# Antibody Fv substitutions against a Paenibacillus KTSC domain

The target is a KTSC domain-containing protein from Paenibacillus.

Target sequence: MQMIPVSSVNIHSIGYDRTLYKLYIRFHTGATYIYLEVPSHVHAELMNAGSKGGYYADFIKERYRLCTMSF

Starting Fv, with VH and VL each numbered sequentially: VH: QVQLVQSGAEVKETGESLNISCKVSGNTSTDPLISWVRQMPGNGLEWMGRISLEKGITNYRPSFQGHVTISADKSTSTAYLQWRSLKASDTAMYYCARDLRVTIEGYTVTTGLDIWGQGTMVTVSS VL: EIVMTQSPLTLPVTPGAPASISCRSSQSLLDGAGNNDLDWYLQKPGQSPQLLIYLASNRFSGVPDRFSGSGSGTDFTLKISRVEAEDVGVYYCMQSFRIRDFGQGTRLEIK

Backbone model:
Amino acid sequence: MQMIPVSSVNIHSIGYDRTLYKLYIRFHTGATYIYLEVPSHVHAELMNAGSKGGYYADFIKERYRLCTMSF
Amino acid sequence: QVQLVQSGAEVKETGESLNISCKVSGNTSTDPLISWVRQMPGNGLEWMGRISLEKGITNYRPSFQGHVTISADKSTSTAYLQWRSLKASDTAMYYCARDLRVTIEGYTVTTGLDIWGQGTMVTVSS
Amino acid sequence: EIVMTQSPLTLPVTPGAPASISCRSSQSLLDGAGNNDLDWYLQKPGQSPQLLIYLASNRFSGVPDRFSGSGSGTDFTLKISRVEAEDVGVYYCMQSFRIRDFGQGTRLEIK
């Protein structure tokens, strides 16, 4: 799984594990959050969004569980 | 100016179905996210879930998942809260409210509930 | 579920006196972007709730300067510098870190 840099004021890079359905969000603050049970179509929609930070805030942040062992 | 106008009060019996509505009116240029909030008589506020009016994407509090249905009609800018079979414990005031979007240091944050409907009182007798 | 605990549950205040309401969360509300995902609401008698403070410390448009929010992580405070009669009602905190959970409310009363 590779972290892909994105153009966003608050999100630095995004990674997705297609096998485990884990979505990695790294912020410019240095924090990395791992969201569990994220369908691949949600990752695709996030990567195609005009505002990735907006999509994350609206549809990911509050919807999916965080990994209890965050990095 | 944006307003959330809810359908009128309902008096129902246990086992009946119900669909209450929340219409978003006024100037809006974004995909409104509409929450439903329950307030049982004499009690506090309880978030039930929310829906994106444009995309139809829902997020439910787990305790309400399967007990109510949240839906939207994009063409009329209306969100709905629906029960298949009402219980006496469903007696409450129901509010709809819109998520606040703010720009902080160049990025958008979705937080809070900035505009609230007037509420819909639902009374369910056994 | 994030448990939100408010104190006190009832707050009698002399007009013109300061008031302080505490809200405590069962886990940190500090998100990845560095915001504290905590909001404050007032429900005046017979009215819908209204937003006062978002992201712990930001006053919502039209909210008087006498209202201020502070705190981070798990401990948050709403302060009213000089309570007025129109401030009577129930105050709620709400977290928006994951799902939305309200505190149980604090009833502010004029004594």
């Amino acid at each position: 799984m590779q972290m892909i840099p994105v153009s966003s004021v608050n999100i630095h890079s995004i990674g997705y594990d297609r096998t485990l359905y884990k979505l990695y969000i790294r912020f410019h603050t240095g924090a990395t959050y791992i969201y569990l049970e994220v369908p691949s179509h949600v990752h695709a929609e996030l990567m195609n969004a005009g505002s990735k930070g907006g999509y994350y805030a609206d549809f990911i942040k509050e919807r999916y569980r965080l990994c209890t062992m965050s990095f | 100016q944006v307003q959330l106008v809810q359908s009128g009060a309902e008096v129902k019996e246990t086992g009946e179905s119900l669909n209450i509505s929340c219409k978003v009116s006024g100037n809006t240029s974004t995909d409104p996210l509409i929450s439903w909030v329950r307030q049982m008589p004499g009690n506090g506020l309880e978030w039930m879930g929310r829906i994106s009016l444009e995309k139809g994407i829902t997020n439910y509090r787990p305790s309400f998942q399967g007990h109510v249905t949240i839906s939207a009609d994009k063409s009329t800018s209306t969100a709905y809260l629906q029960w298949r079979s009402l219980k006496a414990s469903d007696t409450a005031m129901y509010y709809c409210a819109r998520d606040l979007r703010v720009t902080i240091e160049g990025y958008t944050v979705t937080t809070g509930l900035d505009i609230w409907g007037q509420g819909t009182m639902v009374t369910v007798s056994s | 579920e994030i448990v939100m605990t408010q104190s006190p549950l009832t707050l009698p205040v002399t007009p013109g006196a300061p008031a302080s309401i505490s809200c405590r969360s069962s886990q940190s509300l500090l998100d990845g972007a560095g915001n504290n995902d905590l909001d404050w609401y007032l429900q005046k008698p017979g009215q819908s709730p209204q937003l006062l403070i978002y992201l712990a410390s930001n006053r919502f448009s039209g909210v008087p300067d006498r209202f201020s929010g502070s705190g981070s992580g798990t401990d948050f405070t709403l302060k009213i510098s000089r309570v007025e009669a129109e401030d009577v009602g129930v105050y709620y905190c709400m977290q928006s870190f994951r799902i939305r959970d309200f505190g149980q409310g604090t009833r502010l009363e004029i004594k």

All structures and binding outcomes here are computer predictions, not measurements.

## CDR-H2, CDR-H3 and CDR-L3 around target D58 and E62

The first design is VH R50N/S52T. In the starting Fv, VH R50 forms a salt bridge with target E62 and hydrogen-bonds to the backbone of target D58, while VH S52 rests against target F59. The predicted effect on binding is unfavorable. The model cannot place the variant reliably. Losing the arginine's charge and reach is a plausible cause, though the threonine may contribute. The starting Fv remains the running best.

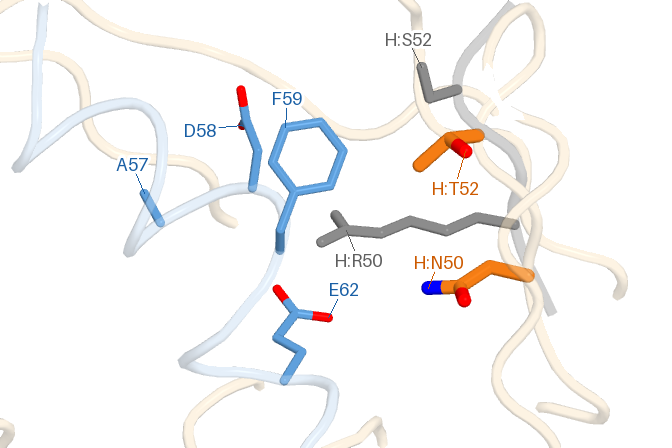
VH R50N/S52T beside target A57, D58, F59 and E62, with old side chains in gray, new ones in orange and target residues in blue. The close-ups each come from a single predicted structure, whose polar contacts are dashed; the text follows the consensus of the predictions, so the two can differ.

In VH N59L/R101N, the original N59 hydrogen-bonds to the backbone of target E62 and lies against target R63, and R101 pairs with target D58. Together the substitutions are predicted to make the Fv bind worse, and they are dropped. No dependable pose emerges. Removing a positive partner for the target's aspartate could explain this, but neither change is tested alone.

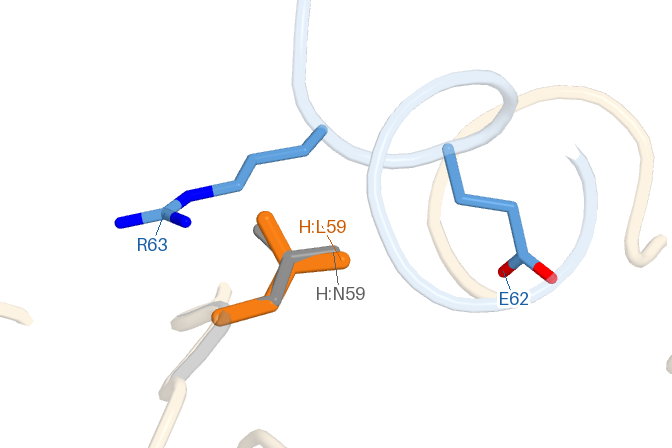
VH N59L laid onto the earlier pose, near target E62 and R63.

VL I99K replaces a CDR-L3 isoleucine that only grazes target E62. Its predicted effect is weaker binding, so the isoleucine stays. The variant's placement is uncertain, and the contacts do not explain why a lysine near a glutamate fares poorly here.

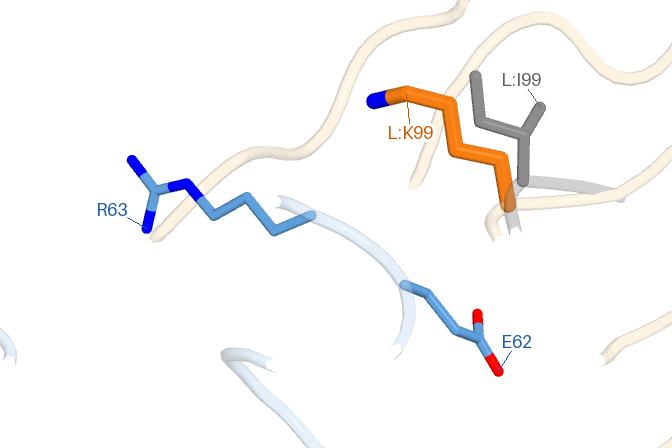
VL I99K near target E62 and R63.

VH R50E changes only the arginine that reaches target E62 and the D58 backbone. Modelled binding deteriorates sharply, and the running best is unchanged. Although no pose is trustworthy, the chemistry suggests a reason: the salt bridge is removed and a carboxylate is set beside two acidic target residues. Both replacements for VH R50 fit a need for positive charge.

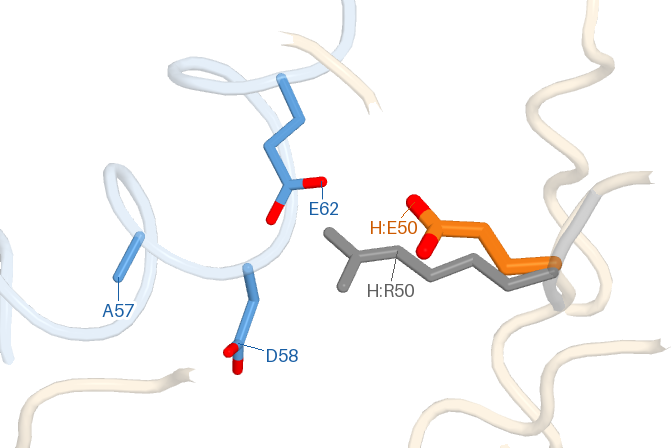
VH R50E laid onto the earlier pose, near target A57, D58 and E62.

## CDR-L1, the heavy-chain loops and the target's helical face

VL A33N alters a CDR-L1 alanine that brushes target N10, F27 and T29. With it, the Fv is predicted to hold the target more firmly. The asparagine hydrogen-bonds to target N10 and lies against target F27. A somewhat longer polar side chain probably spans a gap that the methyl group leaves open. This design becomes the running best.

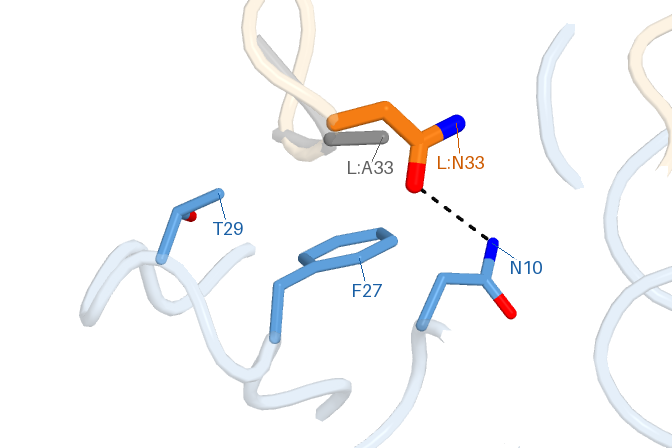
VL A33N with target N10, F27 and T29.

VH N59E replaces the asparagine that contacts target R63 and the backbone of target E62. The computed grip on the target is greatly loosened, and the asparagine is kept. There is no reliable pose to inspect. Glutamate cannot donate the hydrogen bond, and its charge probably conflicts with target E62 despite the neighboring arginine.

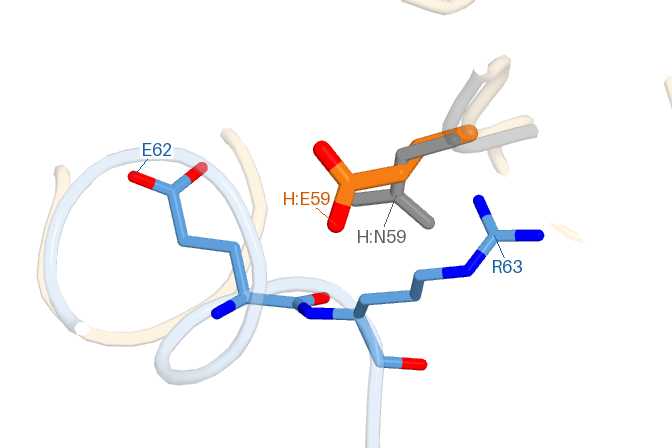
VH N59E near target E62 and R63.

VH L33D/R101E changes two partners of target D58: the leucine packs against it and the arginine forms a salt bridge with it. The predicted effect is strongly unfavorable, and neither substitution is retained. The model finds no convincing arrangement. Surrounding an aspartate with more carboxylates would be expected to cause repulsion, though each substitution's share is unknown.

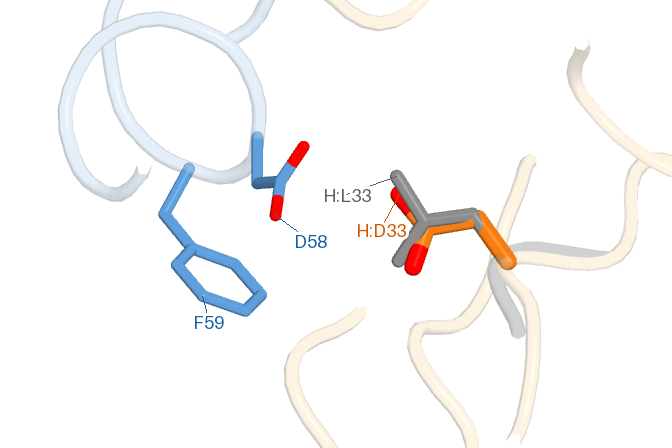
VH L33D laid onto the earlier pose, near target D58 and F59.

The next design combines VH T110V with VL G32P. The threonine touches target A57 and hydrogen-bonds to target D58, while the glycine's backbone hydrogen-bonds to target T29 and Y33. The pair is predicted to make the Fv bind better, and joins VL A33N in the running best.

VH V110 now packs against both target A57 and D58. VL P32 keeps the backbone bond to target T29 and sets its ring against target F27 and Y33. Elsewhere, the VL S96 backbone gains a bond to target K61, and the VL L30 backbone loses its bond to target Y33. Added nonpolar contact may outweigh the lost hydrogen bonds, but this design cannot say which site matters more.

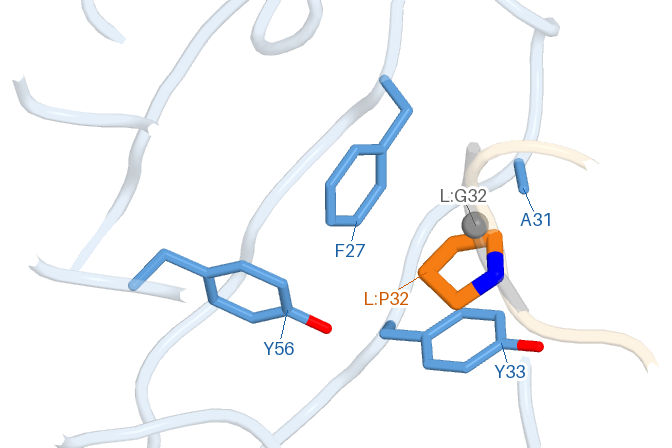
VL G32P with target F27, A31, Y33 and Y56.

## CDR-L3 along target K61 to L66, and neighboring loops

In VL R98Q/I99K, the original R98 lies against target E62 and R65 and hydrogen-bonds to the backbone of target Y64. VL I99 by now shares a backbone-to-backbone bond with target E62. The predicted result is stronger binding, and both substitutions are carried forward.

VL Q98 hydrogen-bonds to the backbone of target K61, Y64 and L66. VL K99 keeps the bond to target E62 and adds one to the backbone of target R63, while VL S96 loses its bond to target K61. Glutamine's amide both donates and accepts, which seems to suit this exposed main chain. VL I99K alone was unfavorable in the starting Fv, so the lysine may depend on the glutamine or the intervening changes, or may simply be tolerated.

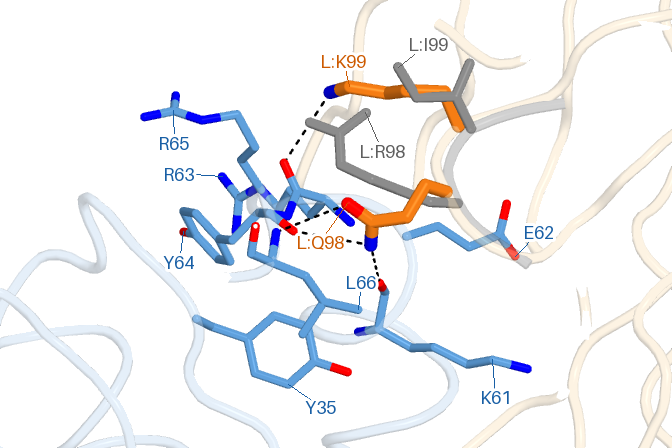
VL R98Q/I99K with target Y35 and the stretch from K61 to L66.

VH L33K/I57V changes the leucine against target D58 and the isoleucine against target F59. Predicted binding deteriorates greatly, so the running best stands. The variant has no well-defined pose. Lysine might seem a match for aspartate, but it could crowd the positive charges of VH R50 and R101, and the shorter valine may cover less of the phenylalanine. Both charged replacements for VH L33 fare badly, though each comes with another substitution.

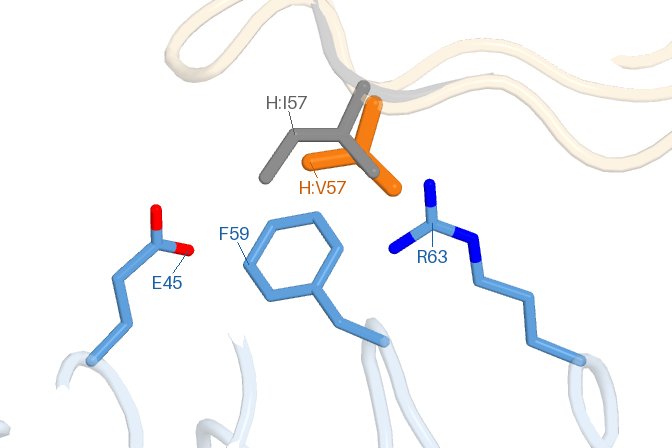
VH I57V laid onto the earlier pose, with target E45, F59 and R63.

VL F97G/Q98F replaces the phenylalanine that sits against target Y33 and L66 and the glutamine that bonds to the target's backbone. The Fv is predicted to hold the target far less firmly, and the design is set aside. Its position on the target is unresolved. Moving the aromatic ring one residue along probably empties a hydrophobic contact while depriving backbone groups of their polar partner.

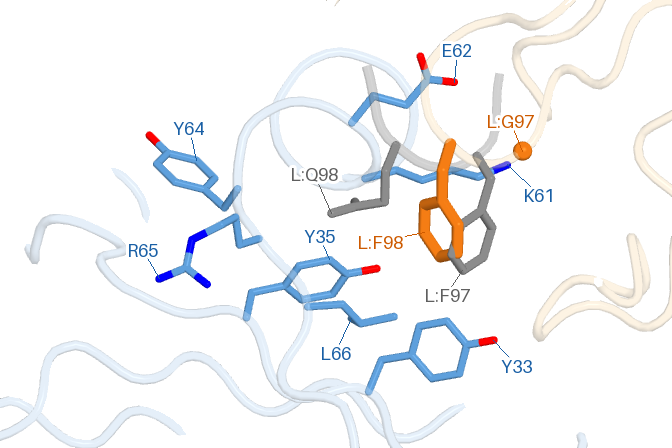
VL F97G/Q98F with target Y33, Y35, K61, E62, Y64, R65 and L66.

VH G106F with VL R100N alters a CDR-H3 glycine that just reaches target V9 and an arginine that packs and forms a salt bridge with target E62. The modelled grip is much looser, and both original residues stay.

Neither new side chain keeps a steady target contact, and the pose shifts. VH K55 and I57 now meet target D58, and VH N59 hydrogen-bonds to target R63. Meanwhile VH L33 loses its packing on target D58, VH R50 its bond to that residue's backbone, and VH S52 its contact with target F59. Either the lost salt bridge or the added bulk could drive this rearrangement.

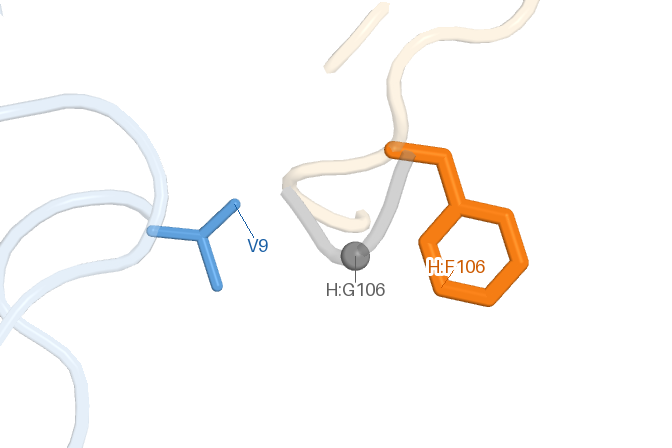
VH G106F near target V9.

## The light-chain loops with CDR-H2 and CDR-H3

VL P32G/F60A reverts the proline that touches target F27, T29 and Y33, and trims a CDR-L2 phenylalanine with no steady target contact. The predicted effect on binding is roughly neutral, so the running best keeps both residues. VL G32 retains the backbone bond to target T29 without the ring's packing, VL A60 has no steady contact, and VL Q98 now packs against target L66. The proline thus looks dispensable. That hints that VH T110V supplied the earlier gain, although the accompanying VL F60A clouds the comparison.

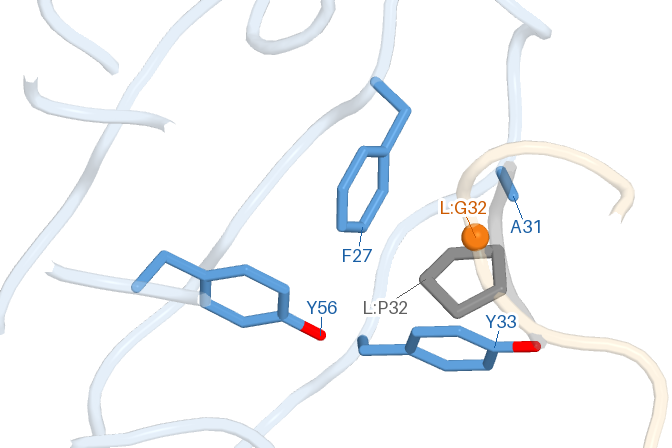
VL P32G with target F27, A31, Y33 and Y56.

VH G106V with VL Q98L changes the glycine beside target V9 and the glutamine bonded to the backbone of target K61, Y64 and L66. The pair is predicted to make the Fv bind far worse and is discarded. No pose can be trusted. Leucine, like phenylalanine before it, cannot replace the amide's hydrogen bonds. However, both designs that enlarge VH G106 also fare badly, so that position may share the blame.

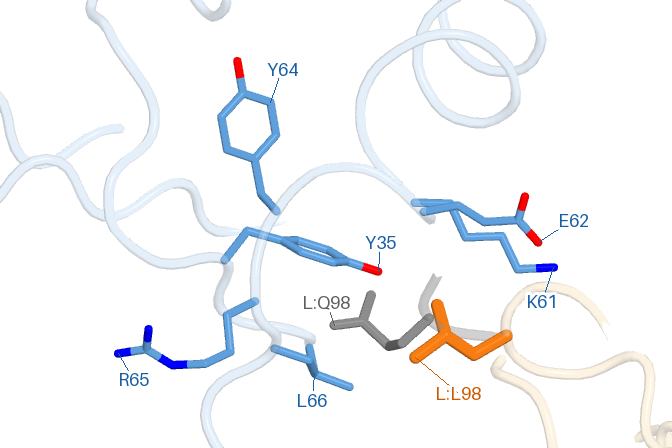
VL Q98L with target Y35, K61, E62, Y64, R65 and L66.

VH N59I with VL S96T replaces the asparagine at target E62 and R63 and a serine in marginal contact with target K61 and E62. The computed effect is stronger binding, and this becomes the running best.

VH I59 packs against target E62 and R63, and VH I57 also reaches R63. The backbones of VL T96 and F97 hydrogen-bond to target K61, and that of VL K99 gains a bond to target E62. In exchange, the VH T58 backbone loses its bond to target R63, and VL D31 loses its packing and salt bridge with target K61. Isoleucine probably suits the aliphatic stems of the target's charged side chains, and threonine may settle CDR-L3, but their contributions are not separated. The earlier loss with VH N59L may therefore reflect its partner, VH R101N, or leucine's different shape.

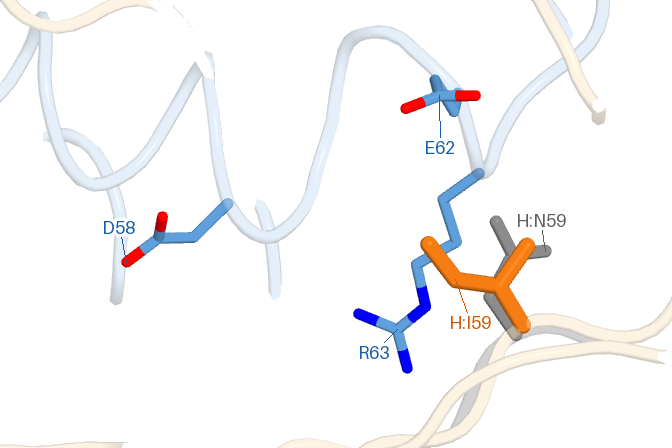
VH N59I with target D58, E62 and R63.

## The whole interface

The best design overall carries VH N59I/T110V and VL G32P/A33N/S96T/R98Q/I99K. It is predicted to bind far better than the starting Fv, with a confidently modelled interface.

Its sequence: VH: QVQLVQSGAEVKETGESLNISCKVSGNTSTDPLISWVRQMPGNGLEWMGRISLEKGITIYRPSFQGHVTISADKSTSTAYLQWRSLKASDTAMYYCARDLRVTIEGYTVVTGLDIWGQGTMVTVSS VL: EIVMTQSPLTLPVTPGAPASISCRSSQSLLDPNGNNDLDWYLQKPGQSPQLLIYLASNRFSGVPDRFSGSGSGTDFTLKISRVEAEDVGVYYCMQTFQKRDFGQGTRLEIK

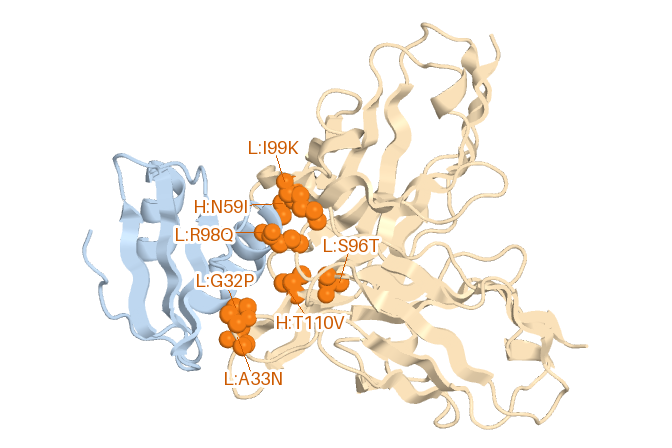
The final complex, with the target in pale blue, the Fv in pale orange and side chains that differ from the start as orange spheres.

The predictions favor a binder that meets the target's helical D58 and E62 with arginines, here VH R50, VH R101 and VL R100, and meets target K61 with an aspartate, VL D37. Around these charges they favor nonpolar side chains: VH L33, I57, I59 and V110 cover target A57, D58, F59, E62 and R63.

They also favor an aromatic residue at VL 97 against target Y33 and L66, and a hydrogen-bonding side chain at VL 98 facing the target's backbone at K61 and Y64. At VL 33, asparagine is preferred to alanine. Its contact with target F27 persists in the final model, although its bond to target N10 does not. VL 32 appears to accept either proline or glycine.

The clearest thing to avoid is added negative charge near target D58 and E62, especially at VH 50 or 59. On the weaker evidence of paired substitutions, the predictions also disfavor removing VH R101, VL R100 or VL F97, placing a charge at VH 33, making VL 98 hydrophobic, and enlarging VH G106.